Researcher: This site on a bacterial DapH/DapD/GlmU-related protein mixes exposed backbone, greasy side chains and charged loops. How does a minibinder cover the hydrophobic parts while giving the buried polar groups hydrogen-bonding partners?

The target sequence is: FIQQSPPVYIDFGRQVQVGKNVFINHNCTMMSAGGIVIEDDVQIGPQVTLTTTNHDFDDRFTLLCKPIHIKRNVWIGARALILPGVTVGENAVIAGGAVVTKDVEPNVVVGGSPARVLKRLD

The starting binder, with 83 residues, is: SRSIRVHIDFSDPNNPTATVEDTNANGNKRIVTYRIKEDGDDFDLEVIDEYVDDEEDFEDDEEYIYDYQRLIRYYLYYLRYYQ

Structure prediction before any mutation:
Amino acid sequence: FIQQSPPVYIDFGRQVQVGKNVFINHNCTMMSAGGIVIEDDVQIGPQVTLTTTNHDFDDRFTLLCKPIHIKRNVWIGARALILPGVTVGENAVIAGGAVVTKDVEPNVVVGGSPARVLKRLD
Amino acid sequence: SRSIRVHIDFSDPNNPTATVEDTNANGNKRIVTYRIKEDGDDFDLEVIDEYVDDEEDFEDDEEYIYDYQRLIRYYLYYLRYYQ
Repeated sequence: FIQQSPPVYIDFGRQVQVGKNVFINHNCTMMSAGGIVIEDDVQIGPQVTLTTTNHDFDDRFTLLCKPIHIKRNVWIGARALILPGVTVGENAVIAGGAVVTKDVEPNVVVGGSPARVLKRLD
Repeated sequence: SRSIRVHIDFSDPNNPTATVEDTNANGNKRIVTYRIKEDGDDFDLEVIDEYVDDEEDFEDDEEYIYDYQRLIRYYLYYLRYYQ
């Protein structure tokens, strides 16, 4: 069961795999050419951007793609940005407005730009 | 982990090519080169070369599914409209 609150933009719908009981709020953007997997029980706040693509700084004719993997029971706060290649560990919370540049451990709250661990969950 | 690099080579504008370099989590690569021909408003893509580092290792990585031709077409359309 997947619920979306429109509008939601996905540029490569077939390269997004979504588990059960996932909610995606208004105005989210998924630049999904690099592949996106969203596991069960994930909640995504409004205006979140998941981007799996980048250009080579030295060559604008080269597209770089790395997948994003959101593990189960993750909560992503409003206006967070998840960059290419990031895995977000299970039960993690991404604070609103965070810019996530690296993998996130399971069971933590991260925030800021670039995101850092703010709190450990047990 | 897994990464995909798509390079479009326009150095000979009459014979452009696209190369997909697909690197799996173990660092092994699949590299496919396509000849690009315009076909109306779309593109015809023909494989002209393929290389795979460790074929058995590459075939076992099924977490992410990629359509190389669709990815190439996506990027070709992007380049057409934003240049």

Modeller: All structures and binding outcomes here are computed predictions, not measurements. The binder's first strand pairs with the backbone of target F61, L63 and C65, while its helix lies across target F12, H55 and their neighbours. Each trial alters the best binder so far, the incumbent.

Researcher: Take D67->Y, in the helix. The aspartate only grazes target R14 and Q15. Is that a gain or a loss for binding?

Modeller: A predicted gain, so it becomes the incumbent. The tyrosine rests against target Q15 and hydrogen-bonds to the backbone of A33, probably bridging a gap that aspartate cannot. Binder L71 also reaches target A33, though binder E63 and Y64 give up some contacts.

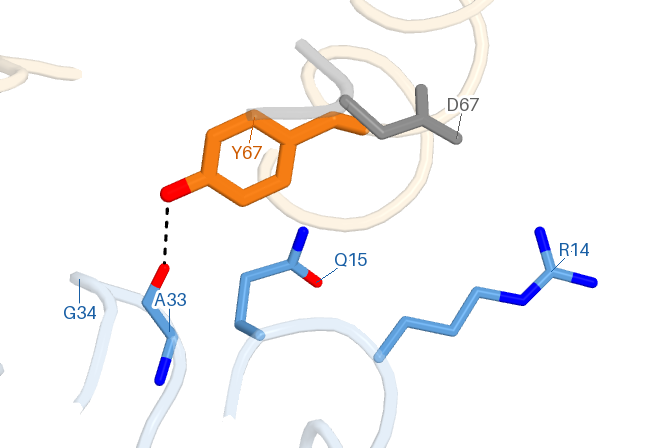
D67->Y beside target R14, Q15, A33 and G34, with the old side chain gray, the new one orange and target residues blue. Each close-up shows one of several predicted models, with close polar atoms joined by dashes; some don't hold up in repeat predictions, and the text doesn't count them.

Researcher: Binder R2, in a loop, leans on target P67. Does R2->Y make the association less stable?

Modeller: No, predicted stability is about the same, and R2 stays. The tyrosine only brushes target K66 and P67, suggesting this peripheral contact matters little.

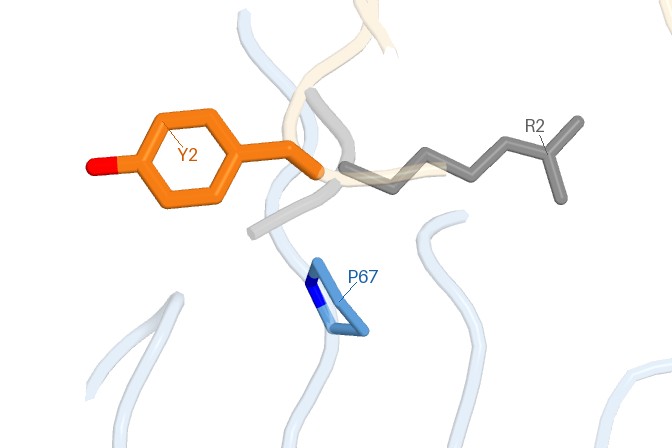
R2->Y near target P67.

Researcher: Y75, in the helix, hydrogen-bonds to target H55 and the R60 backbone, and packs against H55, F61, T62 and L63. Your verdict on Y75->Q: tighter, looser or the same?

Modeller: Tighter in the model, and it is carried forward. Glutamine keeps both hydrogen bonds and adds one to the target's F61 backbone. It packs only against target L63, which binder V6 now touches too. A flexible polar chain may fit among these groups more comfortably than a rigid ring.

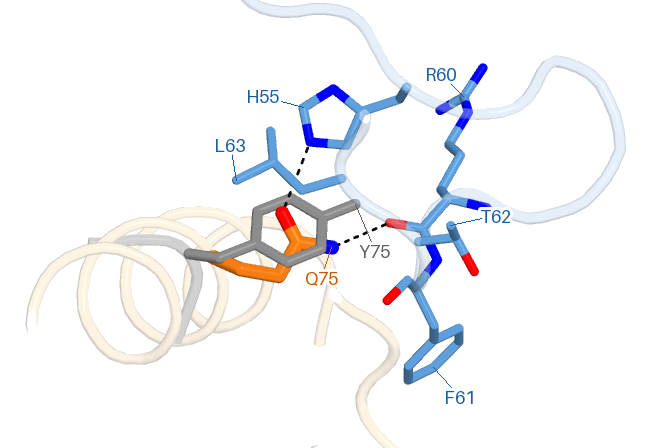
Y75->Q among target H55, R60, F61, T62 and L63.

Researcher: Consider S1->L, I4->E and Y67->I together. S1 has no steady contact, I4 pairs its backbone with target C65, and Y67 engages target Q15 and A33. Gain or loss?

Modeller: A large predicted loss, so the incumbent stands. Binder L1 reaches target P67 and E4 keeps the strand pairing, but I67 hardly meets target Q15 and loses the A33 hydrogen bond. Removing the tyrosine is a plausible cause, though this trial cannot separate the substitutions.

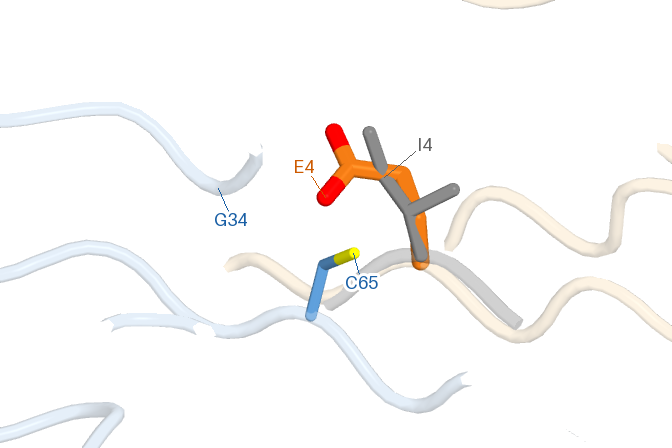
I4->E with target G34 and C65.

Researcher: Strand residue R5 lies against target T62 and L64, while helix residues Y78 and L79 touch target H55 and F61, respectively. Do R5->K, Y78->F and L79->I weaken the association?

Modeller: No, computed stability hardly changes, and none is kept. Each replacement packs against the same partners, presumably because it preserves the original character: long and positive, aromatic, or aliphatic.

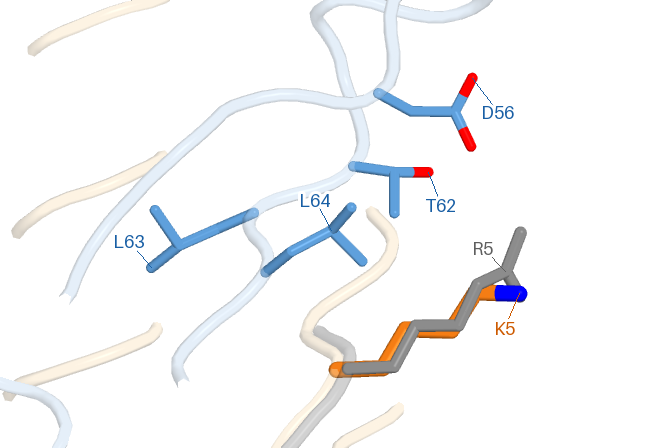
R5->K with target D56, T62, L63 and L64.

Researcher: What is the verdict on V6->E, Y74->N and Y78->N? V6 pairs with and packs against target L63, Y74 covers target F12 and L63, and Y78 meets target H55.

Modeller: Far looser by prediction, and the set is dropped. The model finds no reliable placement for the binder, so new contacts cannot be described. Adding a charge beside a leucine while removing two rings could spoil the hydrophobic packing, but no single substitution can be blamed.

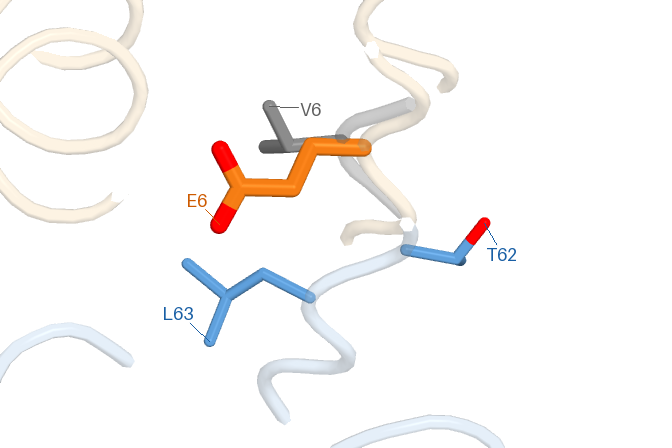
V6->E near target T62 and L63, with the variant laid onto the earlier design's pose.

Researcher: Would R5->Q, Y74->G and L79->V be a gain or a loss? The old residues pack against target T62 and L64, F12 and L63, and F61, respectively.

Modeller: A large computed loss, leaving the incumbent in place. Binder Q5 and V79 keep those partners, but G74 has no steady contact, and binder S3 leaves target K66. I suspect the glycine, which uncovers hydrophobic surface and tends to destabilize helices, although it is not tested alone.

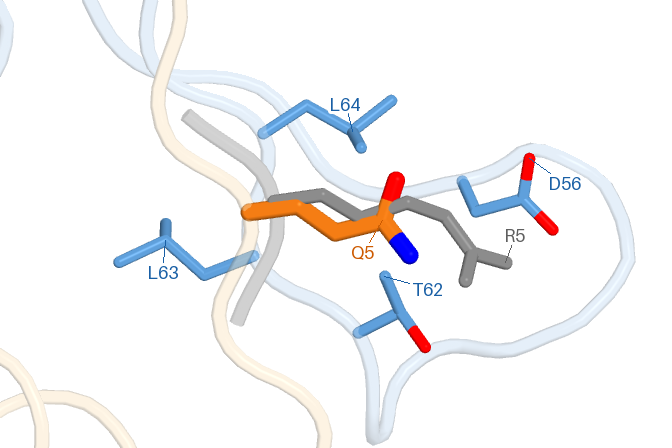
R5->Q with target D56, T62, L63 and L64.

Researcher: Does Y78->W, at the ring that touches target H55, make the complex less stable?

Modeller: No, modelled stability is much the same, so Y78 remains. Tryptophan keeps target H55 and also reaches R60. The position seems to accept different aromatic rings without rewarding extra size.

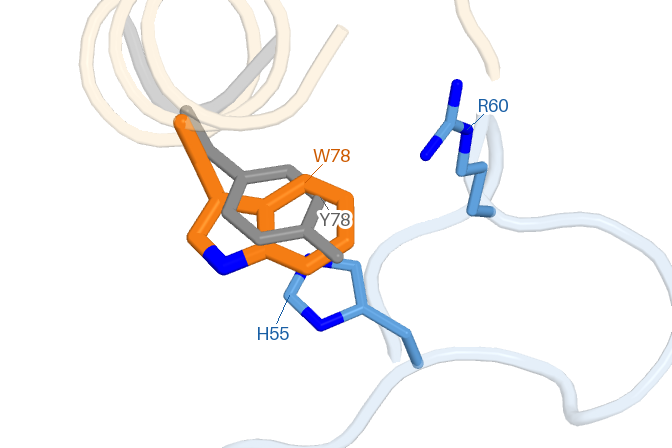
Y78->W beside target H55 and R60.

Researcher: Now I8->V, D53->E and Q75->K. I8 pairs its backbone with target F61, and loop residue D53 has no steady contact. Q75 hydrogen-bonds to target H55 and the R60 and F61 backbone, and touches L63. Tighter, looser or the same?

Modeller: Predicted tighter, and all three enter the incumbent. Binder V8 keeps the pairing and E53 stays off the interface. K75 gives up the bond to target F61 but retains those to H55 and R60, and packs along H55, F61, T62 and L63. Lysine may combine tyrosine's coverage with glutamine's flexibility, though the credit is not isolated.

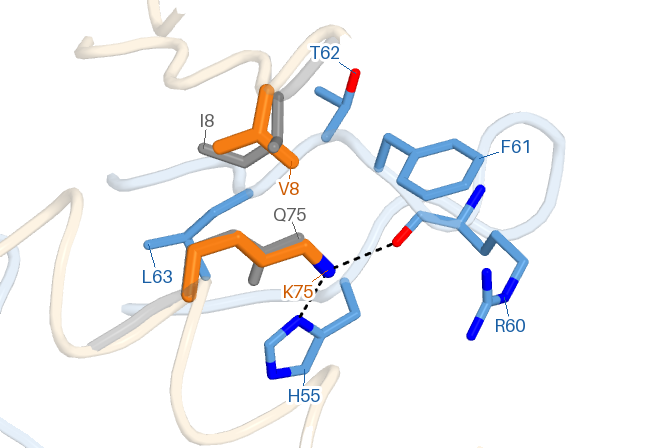
Q75->K and I8->V with target H55, R60, F61, T62 and L63.

Researcher: Is K75->S a gain or a loss, given that the lysine bonds to target H55 and R60 and packs from F61 to L63?

Modeller: A loss in the prediction, so lysine stays. Serine touches only target L63 and makes neither hydrogen bond. It is probably too short to reach those partners.

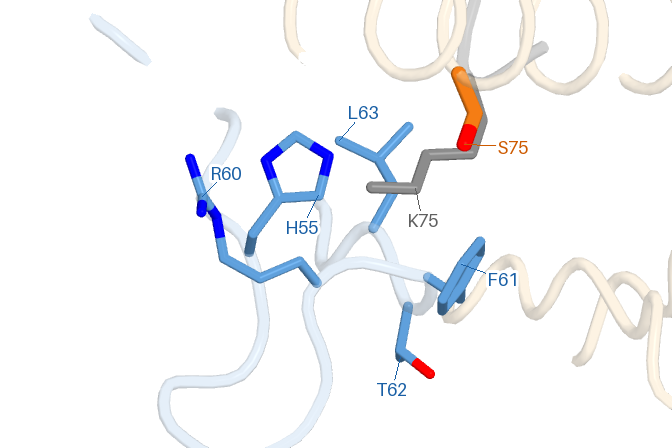
K75->S among target H55, R60, F61, T62 and L63.

Researcher: Does K75->H, replacing the same lysine and its contacts, make the association less stable?

Modeller: Yes, it is expected to be less stable, and is not adopted. Histidine packs against target F61, T62 and L63 and bonds to the F61 backbone, but misses H55 and R60. Tyrosine, glutamine and lysine all reach that pair, so bridging it appears to matter.

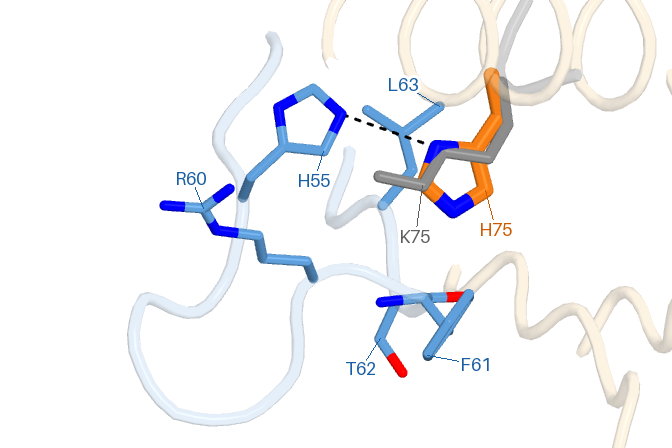
K75->H among target H55, R60, F61, T62 and L63.

Researcher: Give a verdict on S1->I, R70->I and Y74->F. S1 grazes target P67, helix residue R70 rests on target F12, and Y74 covers target F12 and L63.

Modeller: Looser, as modelled, so the incumbent holds. Binder I1 meets target P67 and G85, I70 keeps F12, and F74 adds M31 and T53 to its partners. Binder L71 trades target F12 for C65. These contacts do not explain the loss, but they show that more hydrophobic packing need not improve a design.

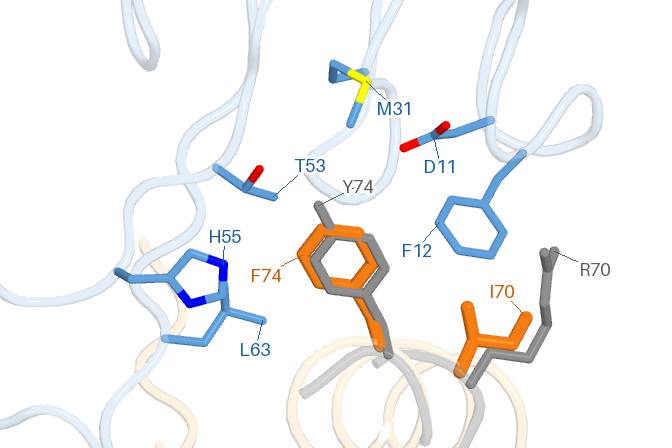
Y74->F and R70->I with target D11, F12, M31, T53, H55 and L63.

Researcher: V8->I restores the original strand residue where the backbone pairs with target F61. Gain or loss?

Modeller: Seemingly a wash in the prediction, and V8 stays. The backbone bond persists with either side chain. This suggests that the earlier three-part gain owes little to valine and, with binder E53 making no steady contact, probably comes from K75.

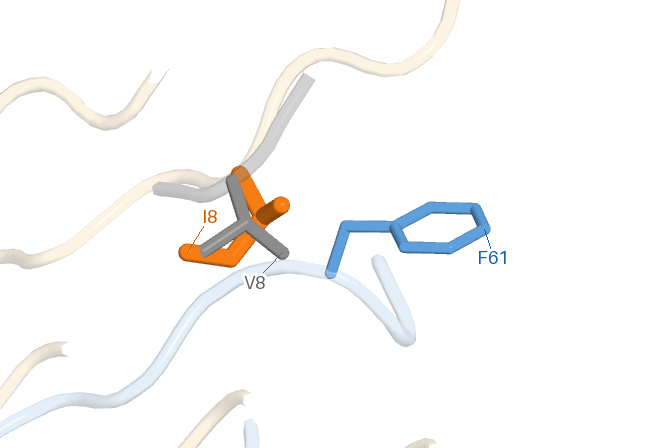
V8->I beside target F61.

Researcher: Does R2->A, shortening the side chain that lies on target P67, destabilize the association?

Modeller: No, predicted stability is about level, and arginine is retained. Alanine just skims target K66 and P67. With tyrosine also neutral, this position seems to contribute little.

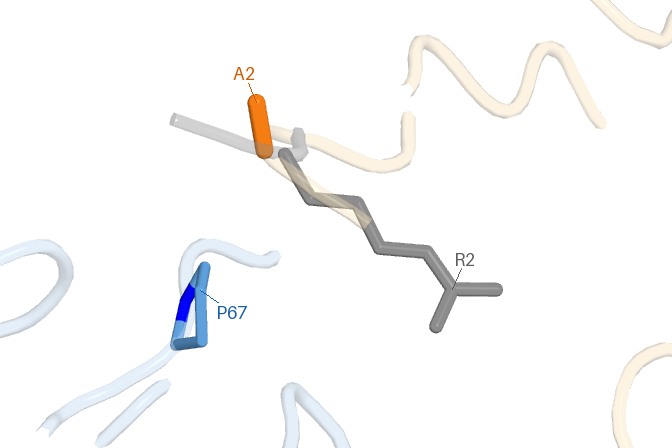
R2->A near target P67.

Researcher: The binder's terminal Q83 makes only glancing contact with target R60. Is Q83->M tighter, looser or the same?

Modeller: The same by prediction, so it is not kept. Methionine settles against target F61, but binder F10, K75 and L79 already touch that ring, perhaps leaving little to gain.

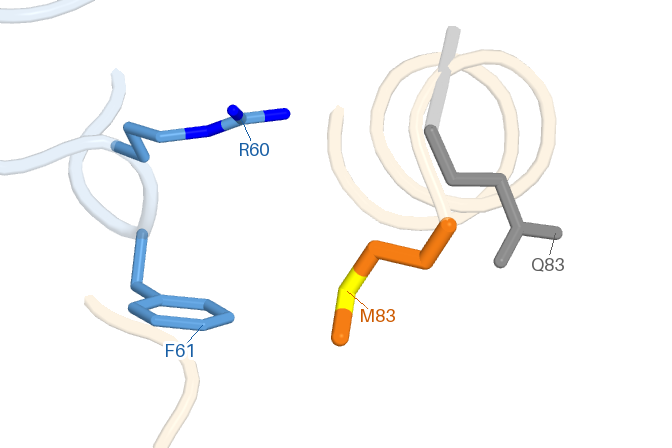
Q83->M near target R60 and F61.

Researcher: Y67->D puts the starting residue back where tyrosine packs against target Q15 and bonds to the A33 backbone. Gain or loss?

Modeller: A large predicted loss, and tyrosine stays. Aspartate scarcely reaches target Q15, and the A33 bond disappears. Binder S3 also loses target K66, and binder Y74 loses target F12. This single substitution suggests that Y67 helps seat the wider interface.

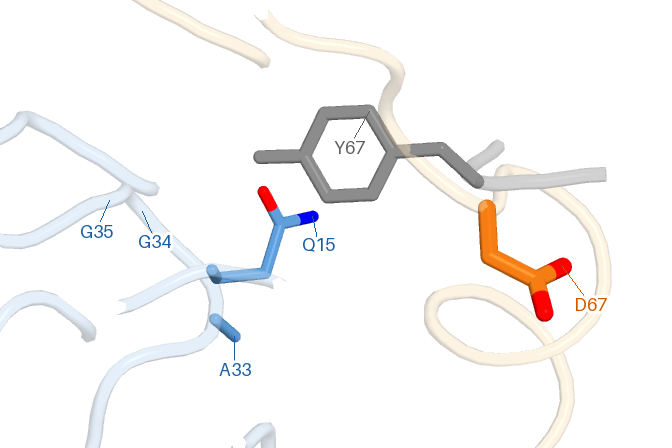
Y67->D with target Q15, A33, G34 and G35.

Researcher: Do R5->Q, H7->M and Y67->D together make the association less stable? R5 bonds to target T62 and packs against T62 and L64. Strand residue H7 bonds to target D59 and T62, and Y67 engages target Q15 and A33.

Modeller: Yes, far less stable in the model, so none is kept. Binder Q5 and M7 still pack against the target but lose those hydrogen bonds. Binder D67 forms a salt bridge with target R14, which does not rescue the design. Since Y67->D alone gives a large predicted loss, the cost of the strand substitutions remains unclear.

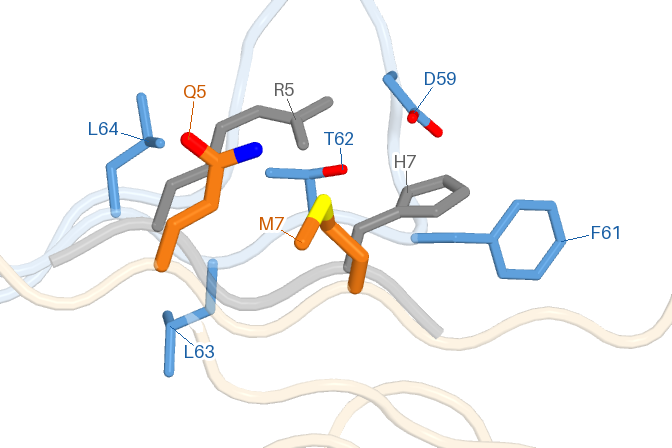
R5->Q and H7->M with target D59, F61, T62, L63 and L64.

Researcher: Which design comes out best overall?

Modeller: The incumbent carrying I8->V, D53->E, D67->Y and Y75->K, the last reached by way of glutamine. It is predicted to bind far better than the start, and the model is confident about its interface.

Its sequence is: SRSIRVHVDFSDPNNPTATVEDTNANGNKRIVTYRIKEDGDDFDLEVIDEYVEDEEDFEDDEEYIYYYQRLIRYKLYYLRYYQ

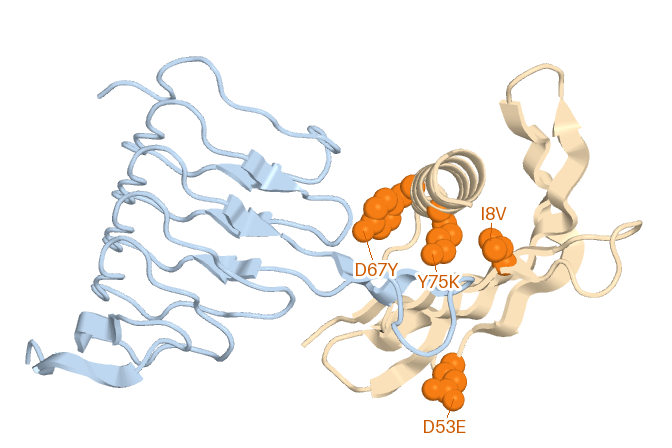
The whole final complex, with the target pale blue, the binder pale orange and side chains that differ from the start as orange spheres.

Researcher: What does this target want from a binder?

Modeller: The predictions favor a strand whose positions 4, 6 and 8 pair with the backbone of target C65, L63 and F61, alongside a helix with two well-supported anchors. At binder position 67 they favor tyrosine, reaching target Q15 and the A33 backbone. At 75 they favor a long, flexible hydrogen-bond donor, lysine or glutamine, spanning target H55 and the R60 backbone.

Keeping binder V6 and Y74 over the hydrophobic patch at target L63 and F12 also looks prudent, though that evidence comes from combined substitutions. Binder position 78 tolerates different aromatics and 8 takes valine or isoleucine, while the changes at 2 and 83 offer no predicted benefit. The predictions argue against aspartate at 67, serine or histidine at 75 and, less certainly, stripping the ring from 74 or adding hydrophobic groups merely to make more contact.